# Side-chain swaps in a nanobody against a Streptomyces NTF2 family protein

The surface this nanobody covers combines a helix, several strands and their neighboring loops, with aromatic and aliphatic side chains set among polar ones. It belongs to a nuclear transport factor 2 (NTF2) family protein from Streptomyces.

Target sequence: MSHDYQAIVEKFIDVANEADDTRRRALIDALFTEDAEYCDPDAQLVGRDAIDAYLGRLSKNFPPGLSFGLTAKVNGHHDQARFSWQFGRPGAAVAGGTDVIIIEGQRVKRLHAFFN

Starting nanobody: QLQLVETGGGLVKPGGSLRLSCVVSGFTIRNYIMAWVRQAPGKELEWVSSIRPINGVKYYEDSVKGRFTISTDNAKNTLYLQMSSLKPEDTAVYYCARFTLGQYEGNLLHWGQGTQVTVSS

The predicted pose of the binder on its target:
């Protein structure tokens, strides 16, 4: 069956932007499977603990006023989705990318991130 | 030892041009997203432009589009910013920076000492 791909991906953007340890961990517990895999060009991680530590270090070091945002409607089918993002401000992107997620039980099982 | 050394700043009249350079040692710029950021007195850091040298993908802050051009010389491990049609609001210290999503000593950005650009009549 299909999932609410837009909602799942929007929750991930919220996780990526959340610098508060308590809020981020709660979001991660709700969004990722226990054994989730996360891969971007700089890291390959397994499990909520590793993902939480990594994303927390990123968000705590964002330059002021910069954050991740979606650049297009999420495209999903079956148990997977692809989404495009930017890092920056609206109208002032510094970087962009495209990610694929694999969904298991309404949660993210795998996330693969690519820079444009 | 990572080093990013910015040069090419100076005093210029409105409408003028400058070319900033950033010579990088300690890593290969081709492998990263490279950026120019700036900070005007009393203001927050502002992203100006970025490039991914391996594929040439570039981004510009809206206020500099059409006036600034980011580029690289991968053989010289050097990042450039060609600035034209300069305005007083472009006055800032400009920093060359490496952007990464990954953990490098706890920072998303590594940047140099900066070079001052002053646009004044």
């Amino acid at each position: 069956m299909s999932h609410d791909y837009q909602a799942i991906v929007e929750k991930f953007i919220d996780v990526a932007n959340e610098a508060d340890d308590t809020r981020r961990r709660a979001l991660i517990d709700a969004l990722f499977t226990e054994d989730a895999e996360y891969c971007d060009p700089d890291a390959q991680l397994v499990g909520r603990d590793a993902i939480d530590a990594y994303l927390g270090r990123l968000s705590k070091n964002f330059p002021p006023g910069l954050s991740f945002g979606l650049t297009a409607k999420v495209n999903g089918h079956h148990d997977q989705a692809r989404f495009s993002w930017q890092f920056g401000r609206p109208g002032a992107a510094v970087a962009g990318g495209t990610d694929v997620i694999i969904i298991e039980g309404q949660r993210v099982k795998r996330l693969h991130a690519f820079f444009n | 030892q990572l080093q990013l050394v910015e040069t090419g700043g100076g005093l210029v009249k409105p409408g003028g041009s400058l070319r900033l350079s950033c010579v990088v040692s300690g890593f290969t710029i081709r492998n990263y997203i490279m950026a120019w950021v700036r900070q005007a007195p009393g203001k927050e850091l502002e992203w100006v432009s970025s490039i991914r040298p391996i594929n040439g993908v570039k981004y510009y802050e809206d206020s500099v589009k059409g006036r600034f051009t980011i580029s690289t010389d991968n053989a010289k491990n050097t990042l450039y910013l060609q600035m034209s049609s300069l305005k007083p609001e472009d006055t800032a210290v400009y920093y060359c920076a490496r952007f990464t999503l990954g953990q490098y000593e706890g920072n998303l950005l590594h940047w140099g000492q900066g070079t001052q650009v002053t646009v004044s009549s």

Numbering runs sequentially along each chain, without an antibody scheme, and CDR1 to CDR3 are the binder's variable loops. However plausible, all structures and binding effects here are computed, not measured. Each candidate is made from the running best and compared with it.

## Serine 50 to isoleucine

Does a branched, nonpolar side chain suit this CDR2 position?

Prediction: The swap is predicted to be neutral, and the starting design stays. Binder Ser50 hydrogen-bonds to the backbone of target Val94. Isoleucine gives up that bond but touches target Pro63 as well as Val94 in a shifted pose, so gains and losses may cancel.

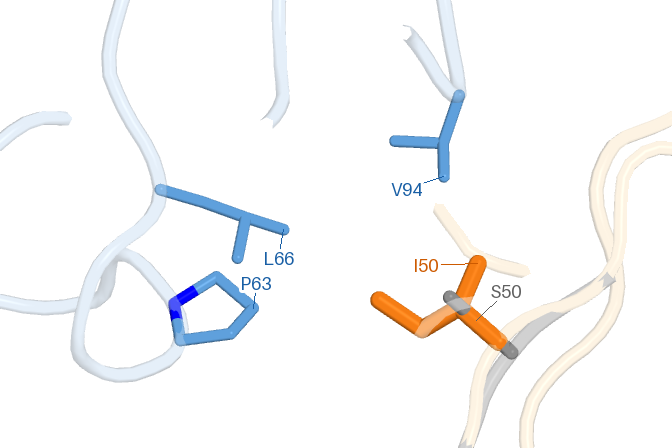
Serine 50 to isoleucine, with the old binder overlaid on the new pose: old side chain gray, new one orange, and target Pro63, Leu66 and Val94 blue. These views use one predicted model apiece and draw its polar contacts as dashes; the text counts only contacts that most of the models share.

## Leucine 101 to lysine, asparagine 107 to tyrosine

What happens when CDR3 takes on a charge and a ring?

Prediction: The calculation disfavors the pair. Binder Leu101 rests against target Phe68, Trp85 and Phe115, while binder Asn107 only grazes the target. The candidate cannot be placed reliably. A charge among those aromatic rings is a likely cause, though neither swap is tested alone.

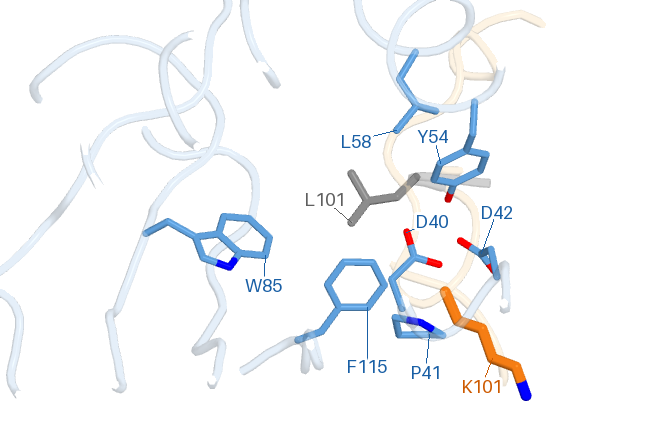
Leucine 101 to lysine, overlaid on the earlier pose near target Asp42, Trp85 and Phe115.

## Glutamine 103 to proline

How does CDR3 respond to a more rigid residue?

Prediction: This is a predicted gain and becomes the running best. Glutamine lies against target Arg57, whereas proline meets target Asp42 and Tyr54. Proline restricts the backbone and may hold the loop in a suitable shape, even though binder Thr100 loses its hydrogen bond to target Asp42.

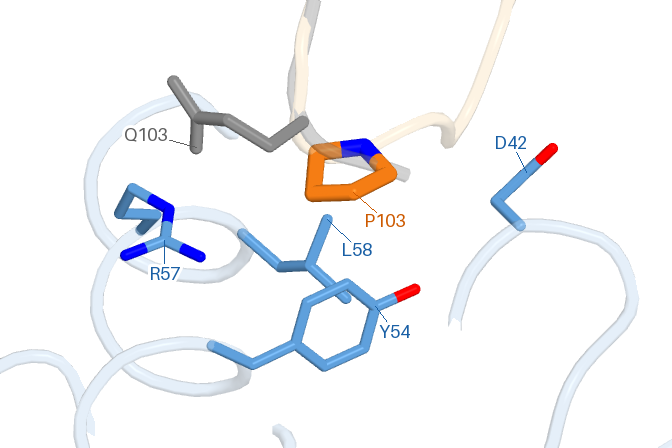
Glutamine 103 to proline, beside target Asp42, Tyr54, Arg57 and Leu58.

## Tyrosine 104 to arginine

Can a positive charge replace this CDR3 ring?

Prediction: The candidate is expected to be a weaker binder. Tyrosine brushes target Asp42, and arginine finds no lasting partner despite that nearby negative charge. Binder Leu45 also loses a backbone hydrogen bond to target Arg89, but the contacts offer no firm explanation.

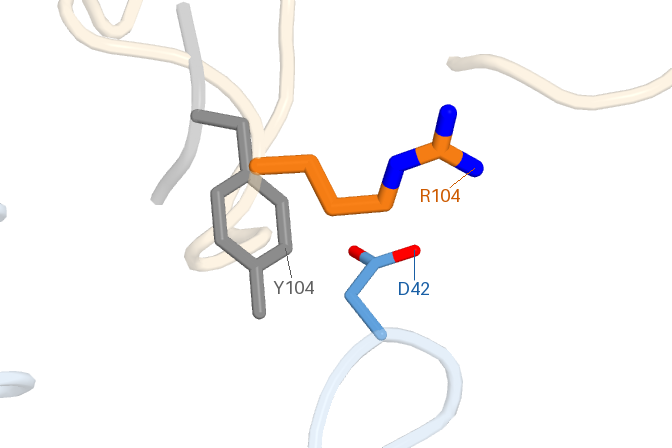
Tyrosine 104 to arginine, with target Asp42.

## Arginine 52 to isoleucine, phenylalanine 99 to leucine

What follows from aliphatic swaps in both CDR2 and CDR3?

Prediction: A large predicted loss follows, with no dependable pose. Binder Arg52 normally hydrogen-bonds to the backbone of target Asn116, and binder Phe99 contacts target Pro63, Phe87 and Val94. Isoleucine's side chain cannot make that bond and leucine offers less surface, so either could contribute.

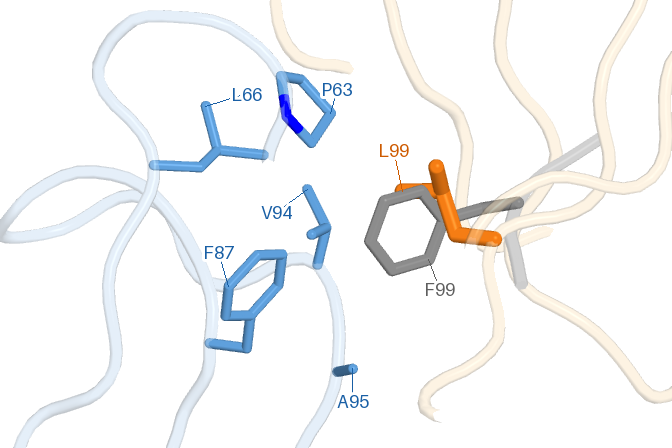
Phenylalanine 99 to leucine, near target Pro63, Phe87 and Val94.

## Asparagine 55 to threonine, glycine 102 to leucine

How does a polar exchange in CDR2 fare alongside added bulk in CDR3?

Prediction: The pair is predicted to be beneficial, and both swaps carry forward. Two glancing contacts become closer, with threonine against target Asn116 and leucine against target Asp42. Binder Arg52 also gains a hydrogen bond to the backbone of target Phe115. The credit cannot be divided between the swaps.

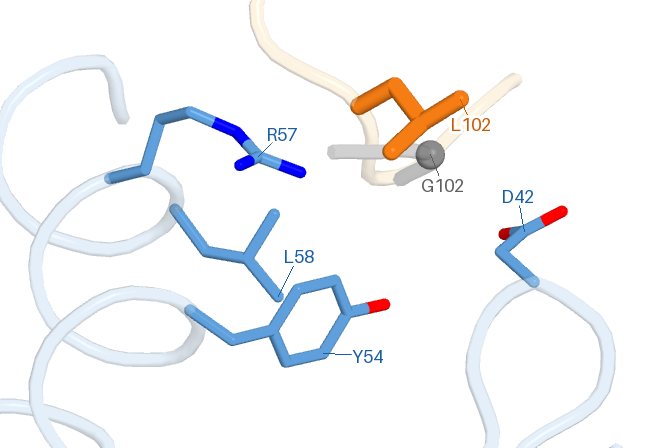
Glycine 102 to leucine, with target Asp42, Tyr54, Arg57 and Leu58.

## Glycine 106 to tyrosine

What does a large ring do at this CDR3 position?

Prediction: It is predicted to be deleterious. Glycine skims target Pro63, while tyrosine makes no consistent contact. The ring may constrain the loop without offering anything in return, although the contacts do not establish this.

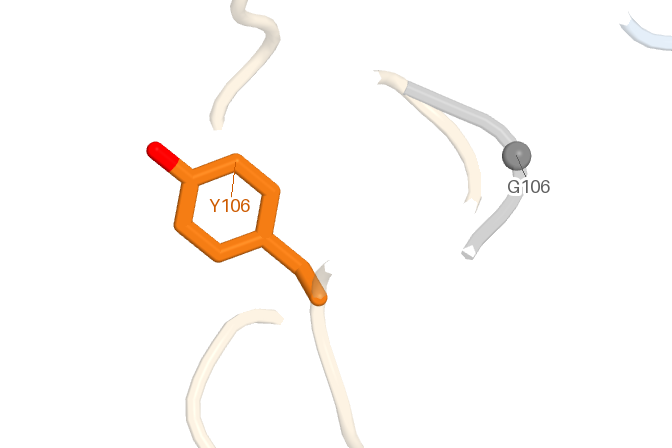
Glycine 106 to tyrosine, with the old binder overlaid on the new pose and no target residue near enough to draw.

## Tyrosine 59 to histidine

Does ring type matter at this CDR2 position?

Prediction: Histidine is disfavored by the calculation. Tyrosine lies along the target strand from Ala93 to Gly96, hydrogen-bonding to target Asn116 and the Gly96 backbone. Histidine retains only the contacts with target Ala93 and Val94, probably because it lacks tyrosine's reach and hydroxyl group.

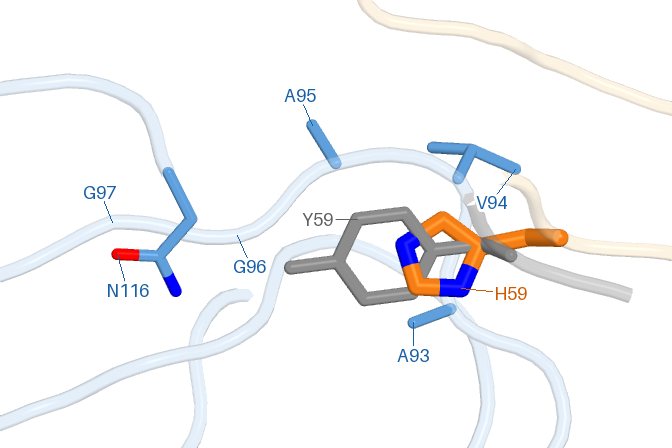
Tyrosine 59 to histidine, beside target Ala93 through Gly97 and Asn116.

## Leucine 101 to alanine, leucine 102 to phenylalanine

What if bulk moves one position along CDR3?

Prediction: Weaker binding is expected. Binder Leu101 reaches target Phe68, Phe87 and Phe115, whereas alanine makes only faint contact with target Asp42 and Phe115. The new phenylalanine settles on target Leu58, so it apparently does not replace the lost packing against the aromatic cluster.

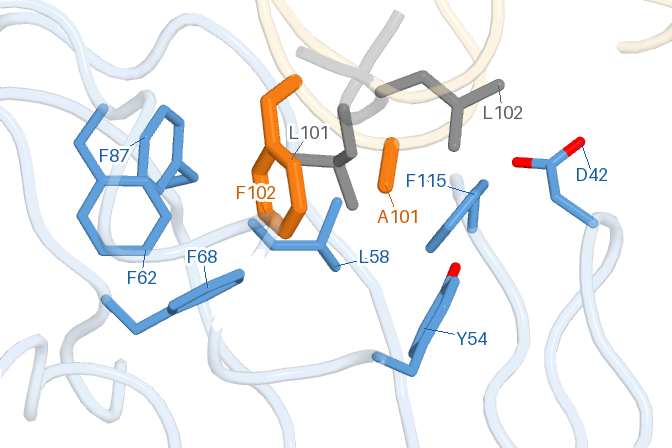
Leucine 101 to alanine and leucine 102 to phenylalanine, among target Leu58, Phe68, Phe87 and Phe115.

## Tyrosine 104 to histidine, glycine 106 to glutamate

How do a smaller ring and a negative charge combine in CDR3?

Prediction: The calculation strongly favors this candidate, which becomes the running best. Where tyrosine has no stable contact, histidine lies against target Asp42 and hydrogen-bonds to it. Glutamate only grazes target Asn61, and binder Glu44 gains a salt bridge with target Arg89. Histidine is a plausible hydrogen-bond donor for an acid, but its contribution is not isolated.

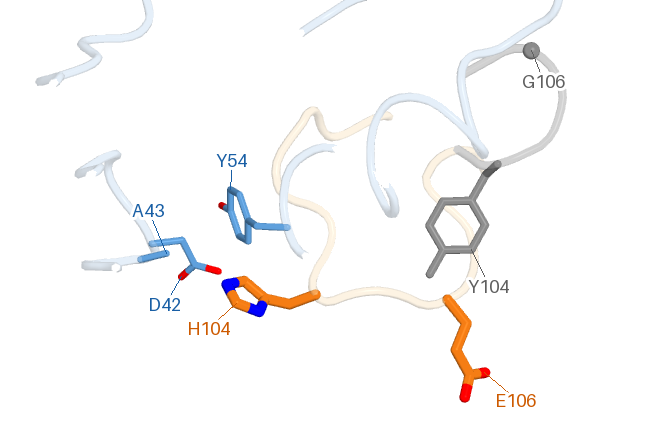
Tyrosine 104 to histidine and glycine 106 to glutamate, with the old binder overlaid on the new pose near target Asp42, Ala43 and Tyr54.

## Leucine 101 to phenylalanine

Is an aromatic side chain interchangeable with leucine here in CDR3?

Prediction: Alone, the swap is predicted to be strongly deleterious. Leucine touches target Leu58, Phe68, Trp85, Phe87 and Phe115. Phenylalanine adds target Ala95 but loses Leu58 and Trp85, and binder Arg52 loses its bond to target Phe115. The flat ring seems to fit these surroundings less well despite being hydrophobic.

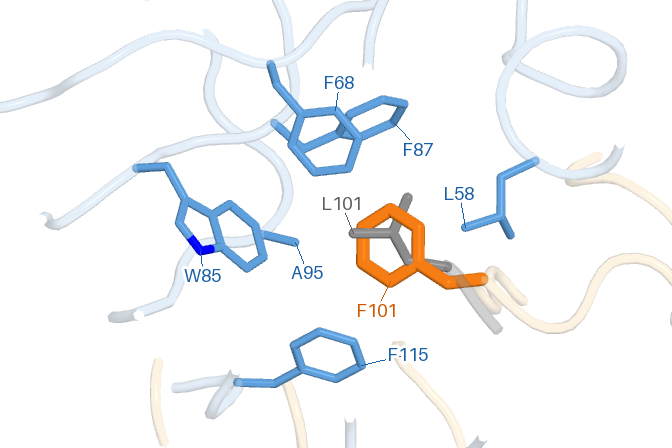
Leucine 101 to phenylalanine, among target Leu58, Phe68, Trp85, Phe87 and Phe115.

## Arginine 52 to phenylalanine

What comes of trading this CDR2 charge for a ring?

Prediction: The candidate is expected to be a much weaker binder. Arginine hydrogen-bonds to the backbone of target Phe115 and Asn116, at the end of the chain. Phenylalanine leans on target Phe115 but has no side-chain donor, suggesting that packing cannot substitute for those bonds. The salt bridge from binder Glu44 also disappears.

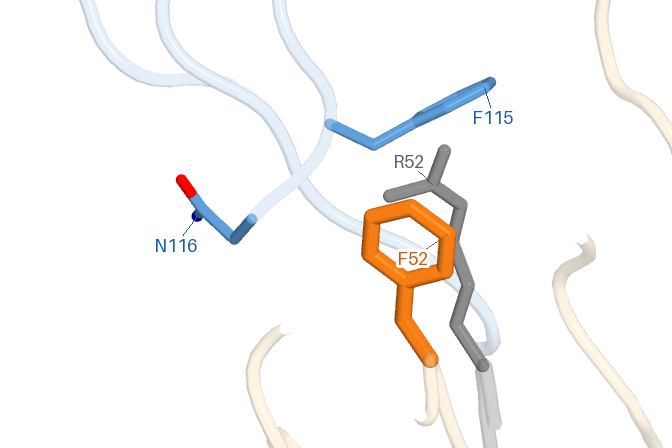
Arginine 52 to phenylalanine, beside target Phe115 and Asn116.

## Valine 57 to proline, proline 103 to isoleucine

What if CDR2 acquires a proline while CDR3 gives one up?

Prediction: The result is a large predicted loss. Both positions keep their packing partners, target Asn116 for the first and target Tyr54, Arg57 and Leu58 for the second. However, binder Arg52 loses its bonds to the target backbone. Altered loop geometry from either swap could be responsible.

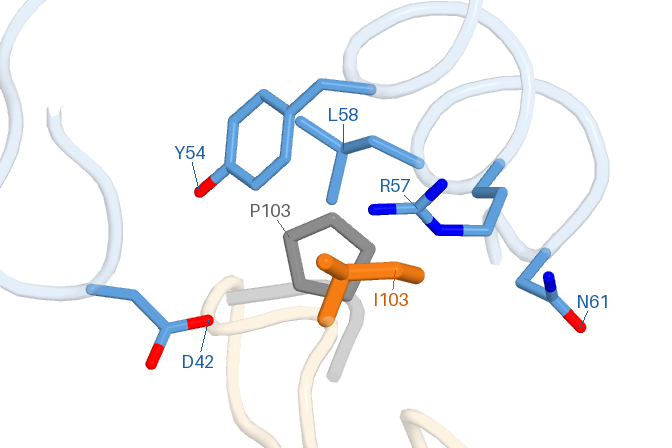
Proline 103 to isoleucine, with target Asp42, Tyr54, Arg57 and Leu58.

## Phenylalanine 99 to leucine, leucine 101 to phenylalanine

Can these two CDR3 side chains trade places?

Prediction: The exchange is predicted to be neutral, leaving the running best unchanged. Binder Leu99 keeps target Phe87 but loses Pro63. Binder Phe101 now retains target Leu58 and forms a backbone hydrogen bond to target Tyr54. Since phenylalanine at 101 fares badly alone, the smaller neighbor may make room for it.

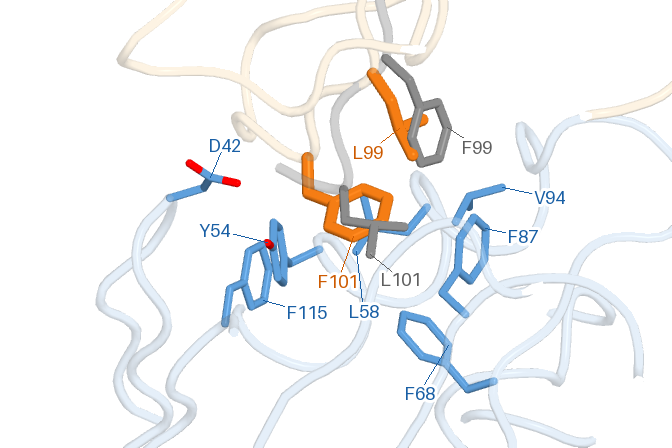
Phenylalanine 99 to leucine and leucine 101 to phenylalanine, near target Tyr54, Leu58, Phe87 and Phe115.

## Tyrosine 59 to serine

How does a hydroxyl without the ring perform in CDR2?

Prediction: The calculation strongly disfavors it and yields no trustworthy pose. Serine is probably too short to cover target Ala93, Val94 and Ala95 while reaching target Gly96 and Asn116, as tyrosine does. This agrees with the histidine result at the same position.

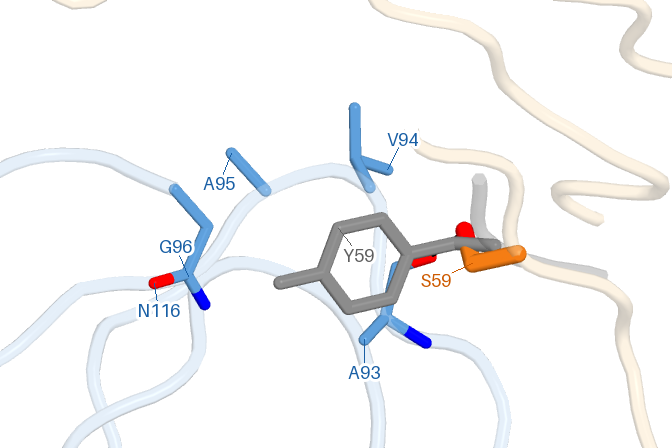
Tyrosine 59 to serine, with target Ala93 through Gly96 and Asn116.

## Leucine 102 to asparagine

Does a polar side chain of similar size suit this CDR3 position?

Prediction: The swap brings a predicted gain and joins the running best. Leucine touches target Asp42 and Phe115, while asparagine keeps only Asp42. An amide may be a better neighbor for that acid, though no hydrogen bond appears. Nearby, binder Phe99, His104 and Leu108 gain contacts with target Val94, Tyr54 and Leu58, respectively.

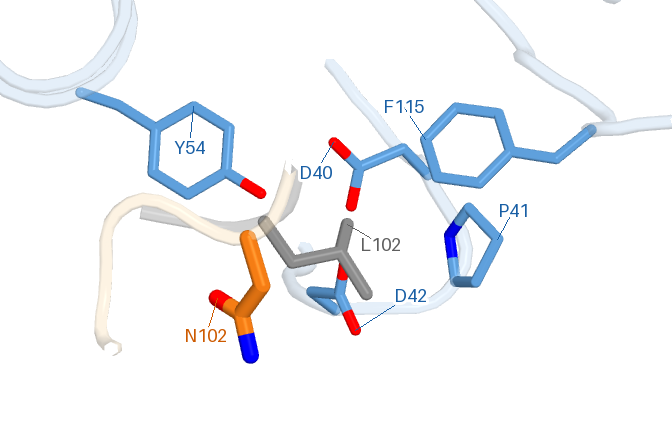
Leucine 102 to asparagine, near target Asp40, Asp42, Tyr54 and Phe115.

## Arginine 52 to serine

Can a short polar residue stand in for this CDR2 arginine?

Prediction: Little change in binding is expected, and arginine stays. Arginine hydrogen-bonds to the backbone of target Phe115, and serine to that of target Asn116. Set beside the phenylalanine result, this suggests that hydrogen bonding matters more here than charge or length.

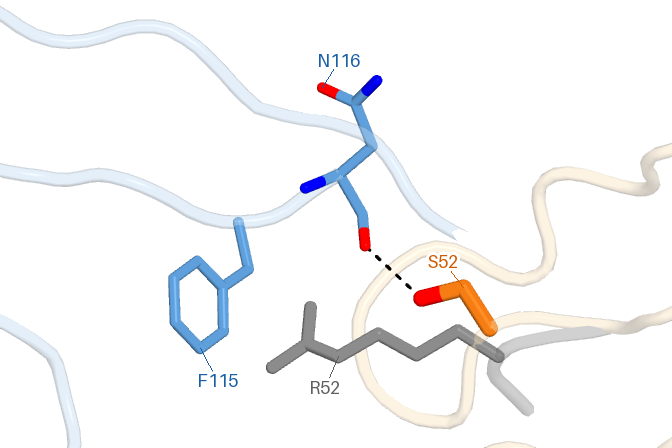
Arginine 52 to serine, beside target Phe115 and Asn116.

## The resulting design and the target's preferences

The best design overall is the candidate that introduces Asn102, and it is expected to be a much stronger binder than the start. It carries Thr55, Asn102, Pro103, His104 and Glu106.

Final sequence: QLQLVETGGGLVKPGGSLRLSCVVSGFTIRNYIMAWVRQAPGKELEWVSSIRPITGVKYYEDSVKGRFTISTDNAKNTLYLQMSSLKPEDTAVYYCARFTLNPHEENLLHWGQGTQVTVSS

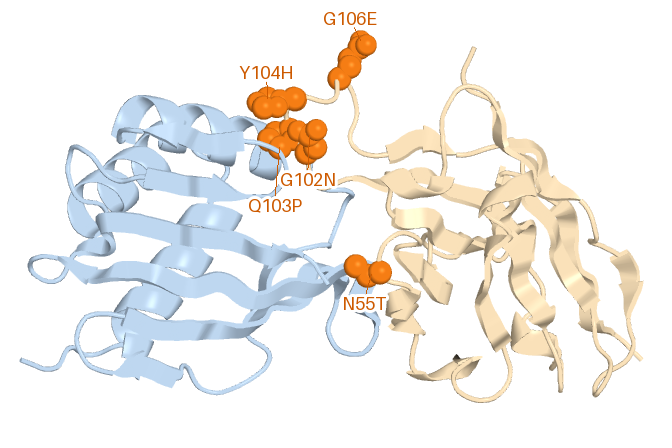
The whole final complex, with the target pale blue, the binder pale orange and side chains that differ from the start as orange spheres.

The predictions favor a fitted hydrophobic center. Binder Leu101 sits among target Leu58, Phe68, Trp85, Phe87 and Phe115, with binder Phe99 alongside. A ring at 101 is tolerated when 99 shrinks to leucine. In CDR2, they favor tyrosine at 59 along the target strand and a hydrogen-bond donor at 52 for the target's terminal backbone.

Near target Asp42 and Tyr54, the calculations prefer a small amide at binder position 102 and proline at 103. Binder His104 and Glu106 are supported only as a pair, and Thr55 only alongside a swap at 102.

The predictions argue against shortening binder Tyr59, making 52 nonpolar, or placing arginine at 104 or tyrosine at 106. Paired swaps also suggest avoiding a charged or very small side chain at 101.